Scientist: The target is a thioesterase domain-containing protein from Arhodomonas.
Target sequence: MLTASALQARFNNLIPLSRAMEVLVTRLDEAGLELTAPLYANHNHTGTGFVGSLYSLACLAGWGWLYALTRGAGIEPQLVLADGQIHYHRPCDDELHAVLDVPADLADTVMATLGRRRRARAELTVYLPGAERPAATFSGRFVALP
Starting binder sequence: DDDDDDDEDNEEFRAELEEAVEKIEGLPVKEAIKAFADFLGSKSSDELQDYKNQAEVLLFIADSSEDGEETAFRMLIRLARIIARRYR

Modelled complex:
Amino acid sequence: MLTASALQARFNNLIPLSRAMEVLVTRLDEAGLELTAPLYANHNHTGTGFVGSLYSLACLAGWGWLYALTRGAGIEPQLVLADGQIHYHRPCDDELHAVLDVPADLADTVMATLGRRRRARAELTVYLPGAERPAATFSGRFVALP
Amino acid sequence: DDDDDDDEDNEEFRAELEEAVEKIEGLPVKEAIKAFADFLGSKSSDELQDYKNQAEVLLFIADSSEDGEETAFRMLIRLARIIARRYR
């Protein structure tokens, strides 16, 4: 698995929108990934978190974890988001956070499937916390194509 | 009680971190990034070494566009805040 700093470099070099959002990787391991982005670069017309930025940050979390897992193992599957859904619970009025925690066996399952040269599917849930309660919840179906 | 020992170590680091942040706020952006990375690199923790590497990534951002230095500096300060919260 890539380090957090290596994934940060990949975001900055490969995804120009992540630079505009000023995304930072704050945790990365086999159990998940955490990202942050500042409100001042990601606010809407009323000063709360722009819903498009919340969605994009969640997509970056799911894609970023799979990217770090597979590239860290020396393989380069094509990674796609096949389907994504977000529920917005309340306005985000502070820093944007995306928290991805994955099932303990998912990393091994994905890698074993790719080792058989088959497409691996990962259904990932990303939590976007607010000050006291979640601002949004994202669910996505990601596919890794060998 | 183990938390009390950690609090003492973190308190000392937080003071050093605050001083490092004050120092870099008066520097040109690339010098600020290098100075902050050197500060983190002086520590023995693997976690702080990954933060050092993350700060060094900001040098590439500084050169990536016309506004790159301003963006890199804002991200450097946010990284420092993340570290401060981690070691509060």
No binding has been measured here: every structure and every effect we discuss is a computed prediction. The first design makes two swaps on the binder's helix 3, Asp50Glu and Ile61Lys. Asp50 hydrogen-bonds to the target's Ser5, and Ile61 rests against the target's Asn12. How does the pair fare against the starting design?

Colleague: It ranks worse in the predictions, so the start remains the running best. The model doesn't settle on a trustworthy placement for the altered binder, so I can't read new contacts for Glu50 or Lys61. Glutamate keeps the acid but is longer, while lysine puts a charge where a greasy side chain was. Either could be the problem, and this design can't separate them.

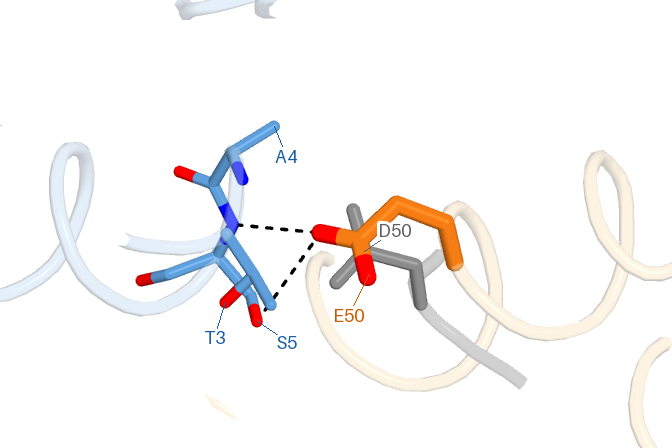
Close-up of Asp50Glu, with the old side chain gray, the new one orange, and the target's Thr3, Ala4 and Ser5 blue. Throughout, dashed lines are the polar contacts of just the one model drawn; some don't hold up in repeat predictions, and the text doesn't count them.

Scientist: Next is Gln54Trp, also on helix 3. Gln54 hydrogen-bonds to the target's Gln8 and to the backbone of Val25, and it lies against Gln8 as well. What does a large aromatic do there?

Colleague: Predicted affinity falls, and the swap is dropped. Trp54 does find neighbours, covering the target's Ala4, Ser5, Gln8 and Leu24. But both hydrogen bonds go, and on helix 4 Met75 loses its contacts with Glu22 and Leu24, while Arg78 no longer touches Ala37. New contacts from Phe60 to Asn13 and from Arg86 to the backbone of Thr26 don't make up for it. The ring is probably too big for this spot.

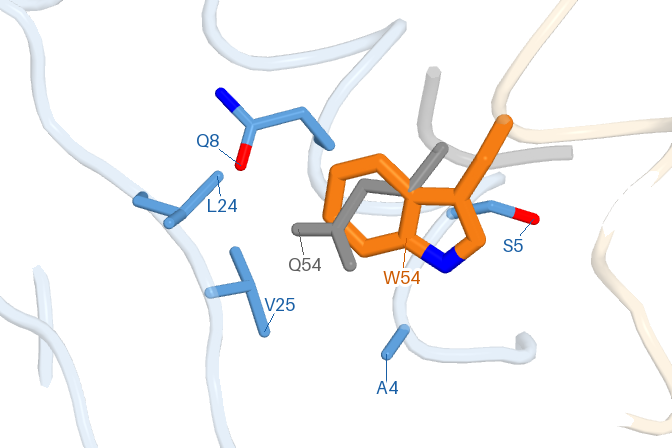
Close-up of Gln54Trp beside the target's Ala4, Ser5, Gln8, Leu24 and Val25.

Scientist: Back to position 50, this time with Asp50Met. That trades the acid bonded to the target's Ser5 for a flexible, greasy side chain. Could it do well next to Ala4?

Colleague: It does reach Ala4, yet the design underperforms the running best in silico, and Asp50 stays. The hydrogen bond to Ser5 is gone, and so is the one from Gln54 to Gln8. Methionine's nonpolar side chain can't replace a polar contact with a serine, which is a likely part of the loss.

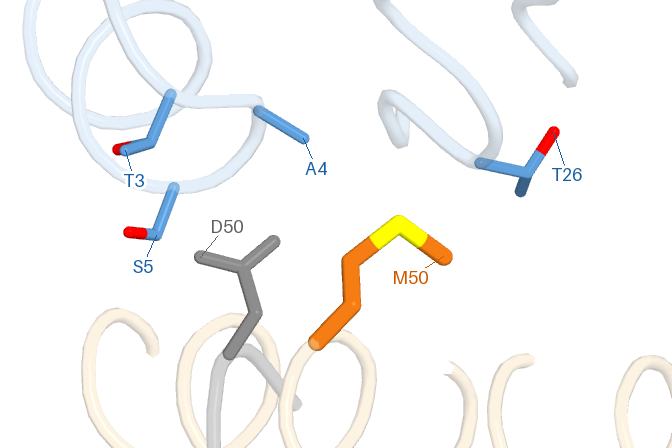
Close-up of Asp50Met beside the target's Thr3, Ala4, Ser5 and Thr26.

Scientist: Position 54 comes up again, now as Gln54Val. The same two hydrogen bonds are at stake, to the target's Gln8 and to the backbone of Val25, but the newcomer is small and nonpolar.

Colleague: This one scores above the running best and replaces it, so Val54 is carried forward. Both hydrogen bonds are lost, and Val54 sits against the target's Ala4 and Ser5 instead. Around it, Val57 now touches Gln8, Ser64 hydrogen-bonds to Arg19, and Ile82 reaches Thr36. My inference is that a compact nonpolar side chain suits the surface by Ala4, where tryptophan was too bulky.

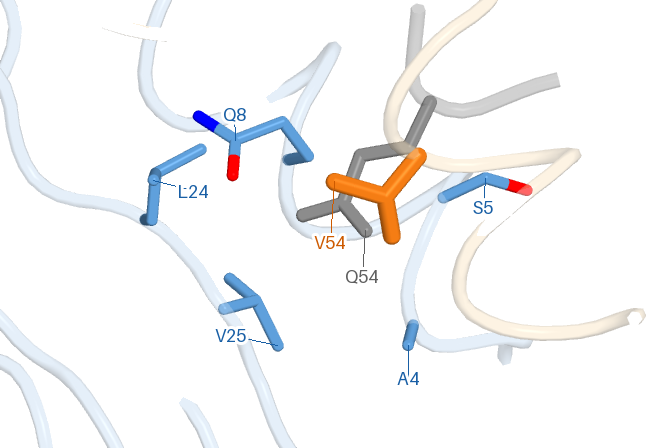
Close-up of Gln54Val beside the target's Ala4, Ser5, Gln8, Leu24 and Val25.

Scientist: Now a swap in the binder's acidic front end: Asp2Asn. Asp2 lies in a loop and has no steady contact with the target. Does removing one negative charge matter?

Colleague: Hardly at all. The design ranks about level with the running best, which stays as it was. Asn2 has no steady contact either, so a near-zero predicted effect is what one would expect so far from the interface.

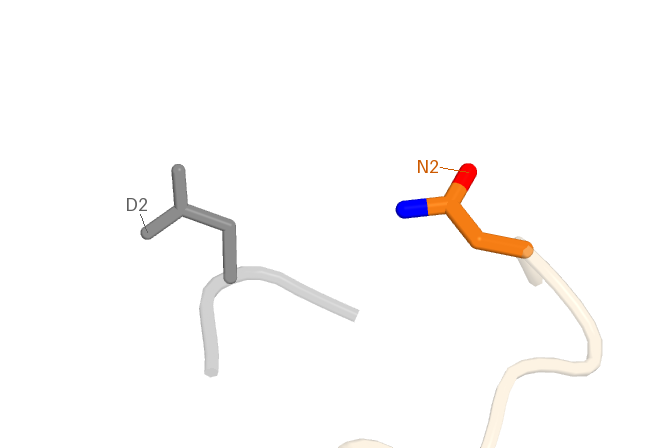
Close-up of Asp2Asn, with the old binder laid onto the new pose and no target residue close enough to be drawn.

Scientist: The following design pairs Asn53Gly on helix 3 with Thr71Gln on helix 4. Asn53 only grazes the target's Ser5, whereas Thr71 rests against Glu22. Glycine inside a helix looks risky to me, since it tends to loosen one.

Colleague: The risk is real in general, but here the pair outperforms the running best in silico, and both swaps are kept. Gln71 still lies against Glu22 and adds a hydrogen bond to the backbone of Arg19. Gly53 makes no more of Ser5 than asparagine did. Elsewhere, Tyr51 gains a hydrogen bond to the backbone of Thr26, and Val54 shifts from Ser5 towards Gln8. The longer, polar glutamine offers a plausible reason for the gain, though the two swaps haven't been tested apart.

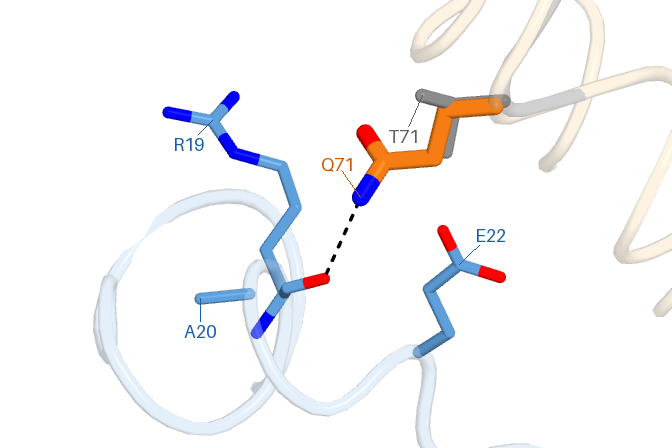
Close-up of Thr71Gln beside the target's Arg19, Ala20 and Glu22.

Scientist: Then two arginines on helix 4 change together: Arg78Leu and Arg86Lys. Arg78 is the busy one. It forms a salt bridge with the target's Glu95, hydrogen-bonds to Thr36 and to the backbones of Glu22 and Thr36, and lies along Leu24, Ala37 and Pro38. Arg86 has a salt bridge with Glu34.

Colleague: The design ranks far worse, and both arginines stay. Leu78 still covers Leu24, Ala37 and Pro38 and touches Glu95, but it can form neither the salt bridge nor the hydrogen bonds. Lys86 only grazes Thr26, Arg27 and Glu34, and the whole binder shifts on the target. Losing a positive charge opposite Glu95 probably hurts, though the blame can't be divided between the two positions.

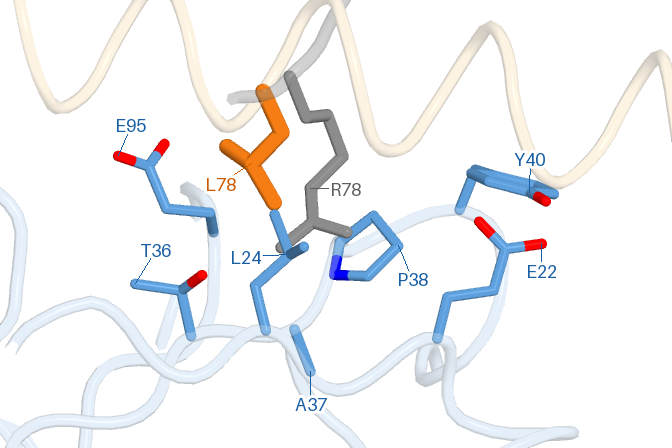
Close-up of Arg78Leu beside the target's Glu22, Leu24, Thr36, Ala37, Pro38, Tyr40 and Glu95.

Scientist: Here Gly53Asn restores the original asparagine, alongside Val54Ile. Gly53 just brushes the target's Ser5, and Val54 sits against Ala4 and Gln8. Isoleucine is only slightly larger than valine.

Colleague: The predictions put it about even with the running best, so nothing changes hands. Ile54 touches Ala4 and Ser5, while Asn53 again only brushes Ser5. Tyr51 loses its contacts with Thr26, and Arg74 loses a hydrogen bond to Tyr40, yet the ranking barely moves. The contacts don't explain why those losses cost so little. Valine and isoleucine are close in character, which fits a small net effect.

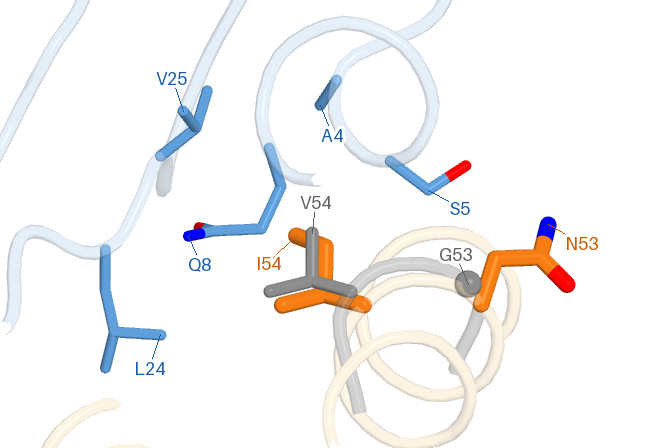
Close-up of Val54Ile and Gly53Asn beside the target's Ala4, Ser5, Gln8, Leu24 and Val25.

Scientist: Arg74Gln is a single swap on helix 4. Arg74 pairs its charge with the target's Glu22, and it both hydrogen-bonds to Tyr40 and lies against it. Glutamine is still polar, so might it hold on to some of that?

Colleague: Very little, according to the model. Gln74 makes only slight contact with Glu22 and Tyr40, and the design scores below the running best, so Arg74 is retained. Glutamine carries no charge and is shorter, so it can't form a salt bridge with Glu22. That is the likeliest reason.

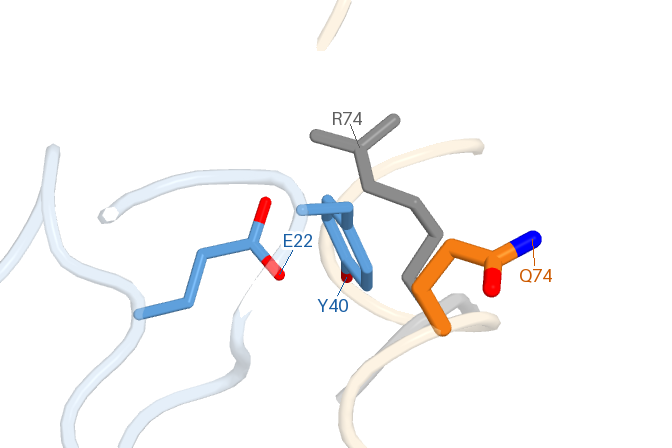
Close-up of Arg74Gln beside the target's Glu22 and Tyr40.

Scientist: On helix 3, Tyr51Lys replaces an aromatic residue that hydrogen-bonds to the backbone of the target's Thr26 and rests against that same residue.

Colleague: It is expected to hurt, and Tyr51 stays. Oddly, Lys51 is modelled with the same kinds of contact to Thr26, so the contact list doesn't account for the drop. What certainly disappears is the aromatic ring, and a flexible charged chain may be a poorer partner for Thr26.

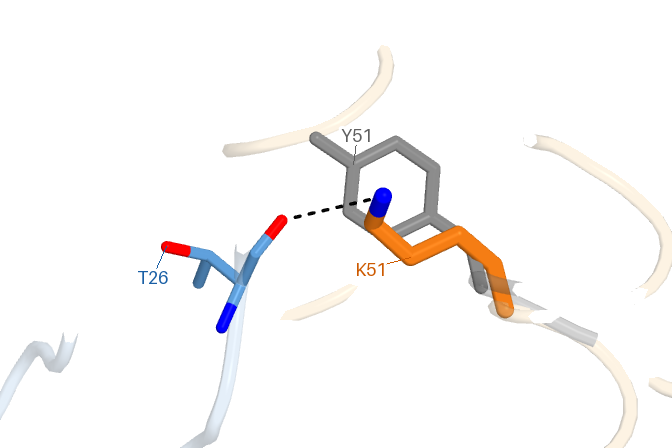
Close-up of Tyr51Lys beside the target's Thr26.

Scientist: Another pair: Ser42Thr on helix 2 and Val57Glu on helix 3. Ser42 has no steady contact with the target. Val57 lies against Ser5, Gln8 and Ala9, so the second swap puts a charge into a contact surface.

Colleague: Predicted affinity rises, and this design becomes the running best with both swaps on board. Glu57 keeps touching Gln8 and Ala9, lets go of Ser5, and hydrogen-bonds to Asn12 through its own backbone. Asp50 now meets Ala4, Phe60 meets Asn12 and Ile61 meets Arg19, while Ser64 loses its bond to Arg19. A polar side chain may simply be at ease beside Gln8 and Asn12. Thr42 still touches nothing on the target, but its share hasn't been isolated.

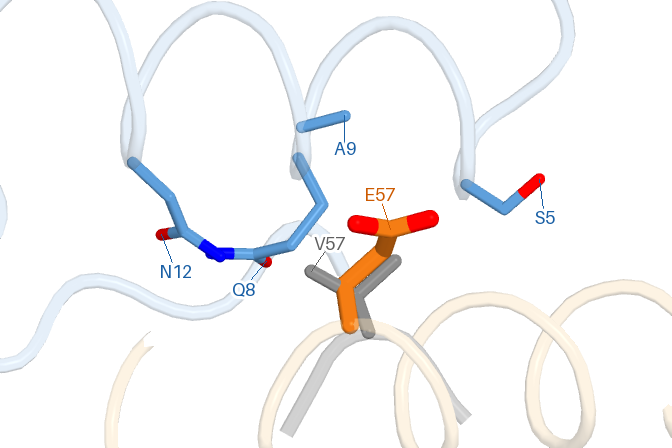
Close-up of Val57Glu beside the target's Ser5, Gln8, Ala9 and Asn12.

Scientist: Asp9Pro sits in helix 1, away from the target. Proline usually disrupts a helix, so does it matter here?

Colleague: Not noticeably. The design ranks level with the running best, which is kept. Neither Asp9 nor Pro9 has a steady contact with the target, so the interface has little reason to respond.

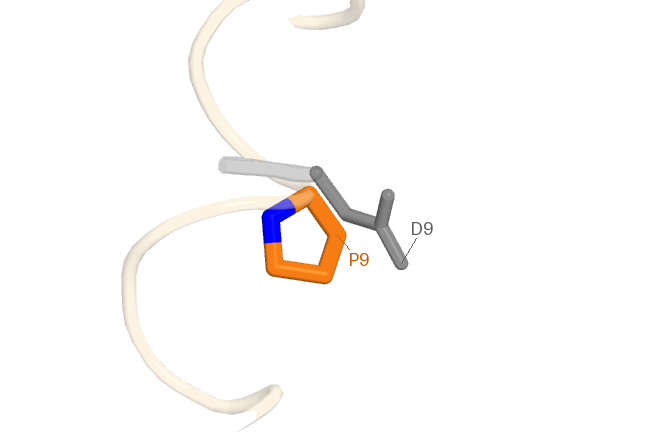
Close-up of Asp9Pro, with no target residue close enough to be drawn.

Scientist: Now Gly53Asn and Gln71Thr together, which returns both positions to their starting residues. Gly53 grazes the target's Ser5. Gln71 hydrogen-bonds to Glu22 and to the backbone of Arg19, and lies against Glu22.

Colleague: The design falls far below the running best in the predictions, so Gly53 and Gln71 remain. Thr71 still touches Glu22 but makes neither hydrogen bond, and Glu57 loses its backbone bond to Asn12. Threonine is shorter and has no amide, which probably matters. Asn53 cost little when it came with Ile54, so suspicion leans towards position 71, without proof.

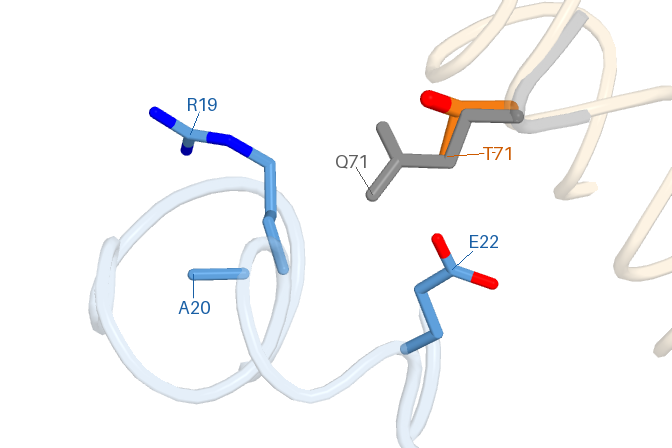
Close-up of Gln71Thr beside the target's Arg19, Ala20 and Glu22.

Scientist: Asp1Asn and Ser44Lys both fall in loops, and neither original residue has a steady contact with the target. Does the added positive charge find anything?

Colleague: No. Asn1 and Lys44 are just as detached, and the design ranks about the same as the running best, which isn't replaced. With no contact before or after, a flat prediction is unsurprising.

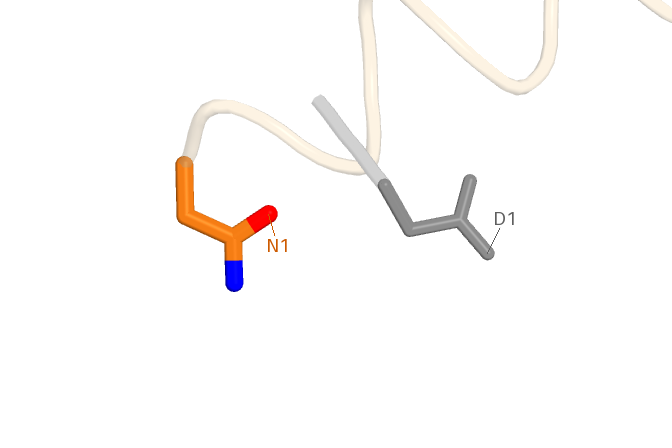
Close-up of Asp1Asn, with the old binder laid onto the new pose and no target residue close enough to be drawn.

Scientist: Phe60Leu and Arg86Ser come as a pair. Phe60 lies against the target's Asn12 and Asn13, and Arg86 has its salt bridge with Glu34.

Colleague: Together they rank worse, and neither is adopted. Leu60 keeps Asn12 but loses Asn13, and Ser86 has no steady contact at all. Asp50 also leaves Ala4, and Gln71 loses its bond to Glu22. Serine is short and uncharged, so it can't pair with Glu34, though the smaller side chain at 60 may contribute too.

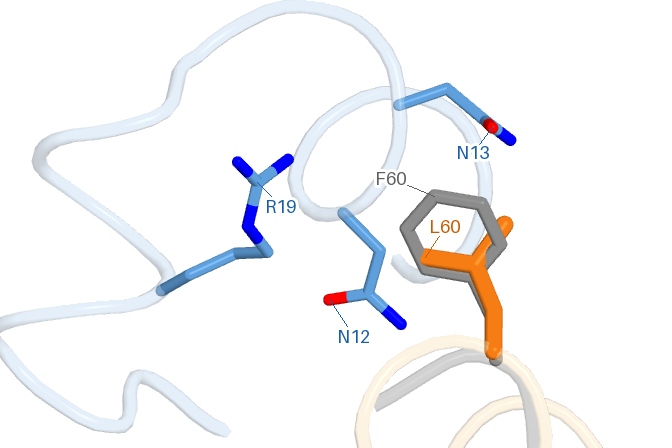
Close-up of Phe60Leu beside the target's Asn12, Asn13 and Arg19.

Scientist: Arg86Phe tests that position alone. The salt bridge with the target's Glu34 is exchanged for an aromatic ring.

Colleague: The predicted loss is large, and Arg86 stays. Phe86 finds no steady contact. Asp50 also loses Ala4, Tyr51 no longer rests against Thr26, and Gln71 drops its bond to Glu22. An uncharged ring can't answer the acid at Glu34, which is probably central to the result.

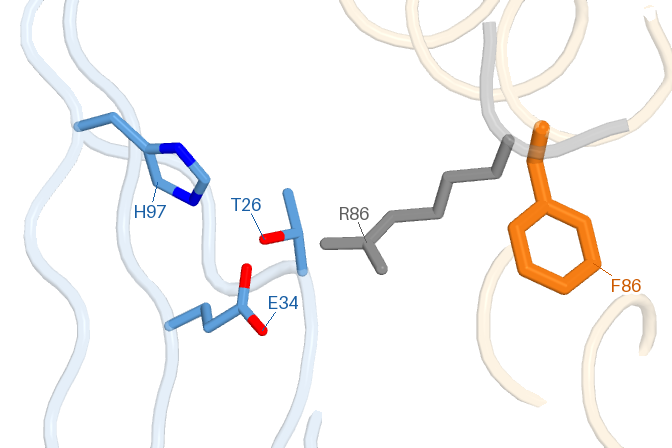
Close-up of Arg86Phe beside the target's Thr26, Glu34 and His97.

Scientist: Glu57Phe and Ile61Gln change two helix 3 positions at once. Glu57 touches the target's Gln8 and Ala9 and has the backbone bond to Asn12. Ile61 rests against Asn12 and Arg19.

Colleague: This design ranks far below the running best, and both swaps are rejected. Phe57 touches Ala9 and Asn12 but gives up Gln8 and the backbone bond. Gln61 hydrogen-bonds to Asn12 but loses Arg19, and Phe60 comes away from Asn12 and Asn13. A large nonpolar ring at 57 seems a poor match for polar neighbours, but the two swaps can't be judged separately.

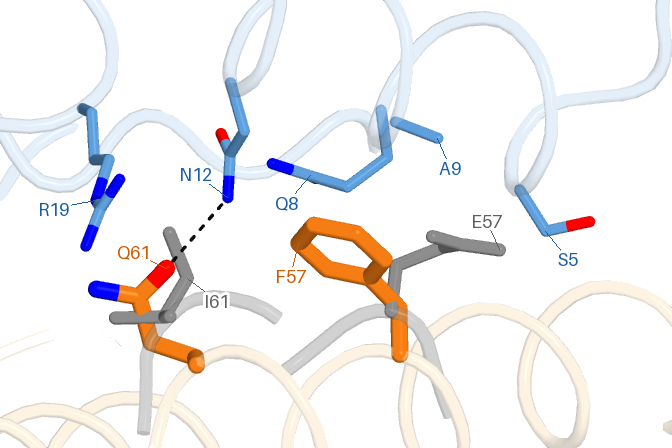
Close-up of Glu57Phe and Ile61Gln beside the target's Ser5, Gln8, Ala9, Asn12 and Arg19.

Scientist: So which design is best overall, and how does it compare with the start?

Colleague: It is the one carrying Ser42Thr, Asn53Gly, Gln54Val, Val57Glu and Thr71Gln, and it ranks far better than the start in the predictions.
Final binder sequence: DDDDDDDEDNEEFRAELEEAVEKIEGLPVKEAIKAFADFLGTKSSDELQDYKGVAEELLFIADSSEDGEEQAFRMLIRLARIIARRYR

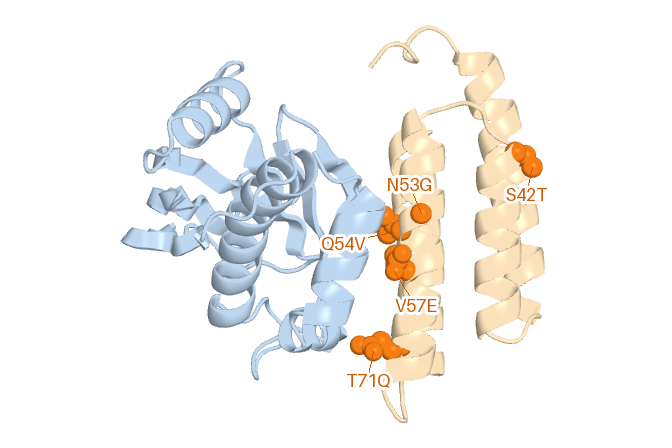
The whole final complex, with the target pale blue, the binder pale orange, and the side chains that differ from the start as orange spheres.

Scientist: What does this target want from a binder, then?

Colleague: On helix 4, the predictions favor arginines facing the target's acids: Arg74 to Glu22, Arg78 to Glu95 and Arg86 to Glu34. The single swaps at 74 and 86 make that case most directly; Arg78 was only changed together with Arg86. Position 71 appears to want glutamine, long enough to reach Glu22 and the backbone of Arg19, although it always changed along with position 53.

On helix 3, position 54 favors a compact nonpolar side chain against Ala4. Valine outranks glutamine, isoleucine looks similar in a paired design, and tryptophan is too much. Position 50 favors aspartate over methionine, and probably over glutamate. Tyr51 is preferred to lysine beside Thr26. At 57, glutamate looks better than valine or phenylalanine, but each comparison included a second swap. Phe60 and Ile61 seem worth keeping nonpolar, with the same caution.

What should be avoided is removing charge opposite Glu22 or Glu34, or forcing a bulky ring into position 54. Swaps at 1, 2, 9 and 44, away from the target, leave the predictions about where they were, so the contact surface is the better place to look for gains.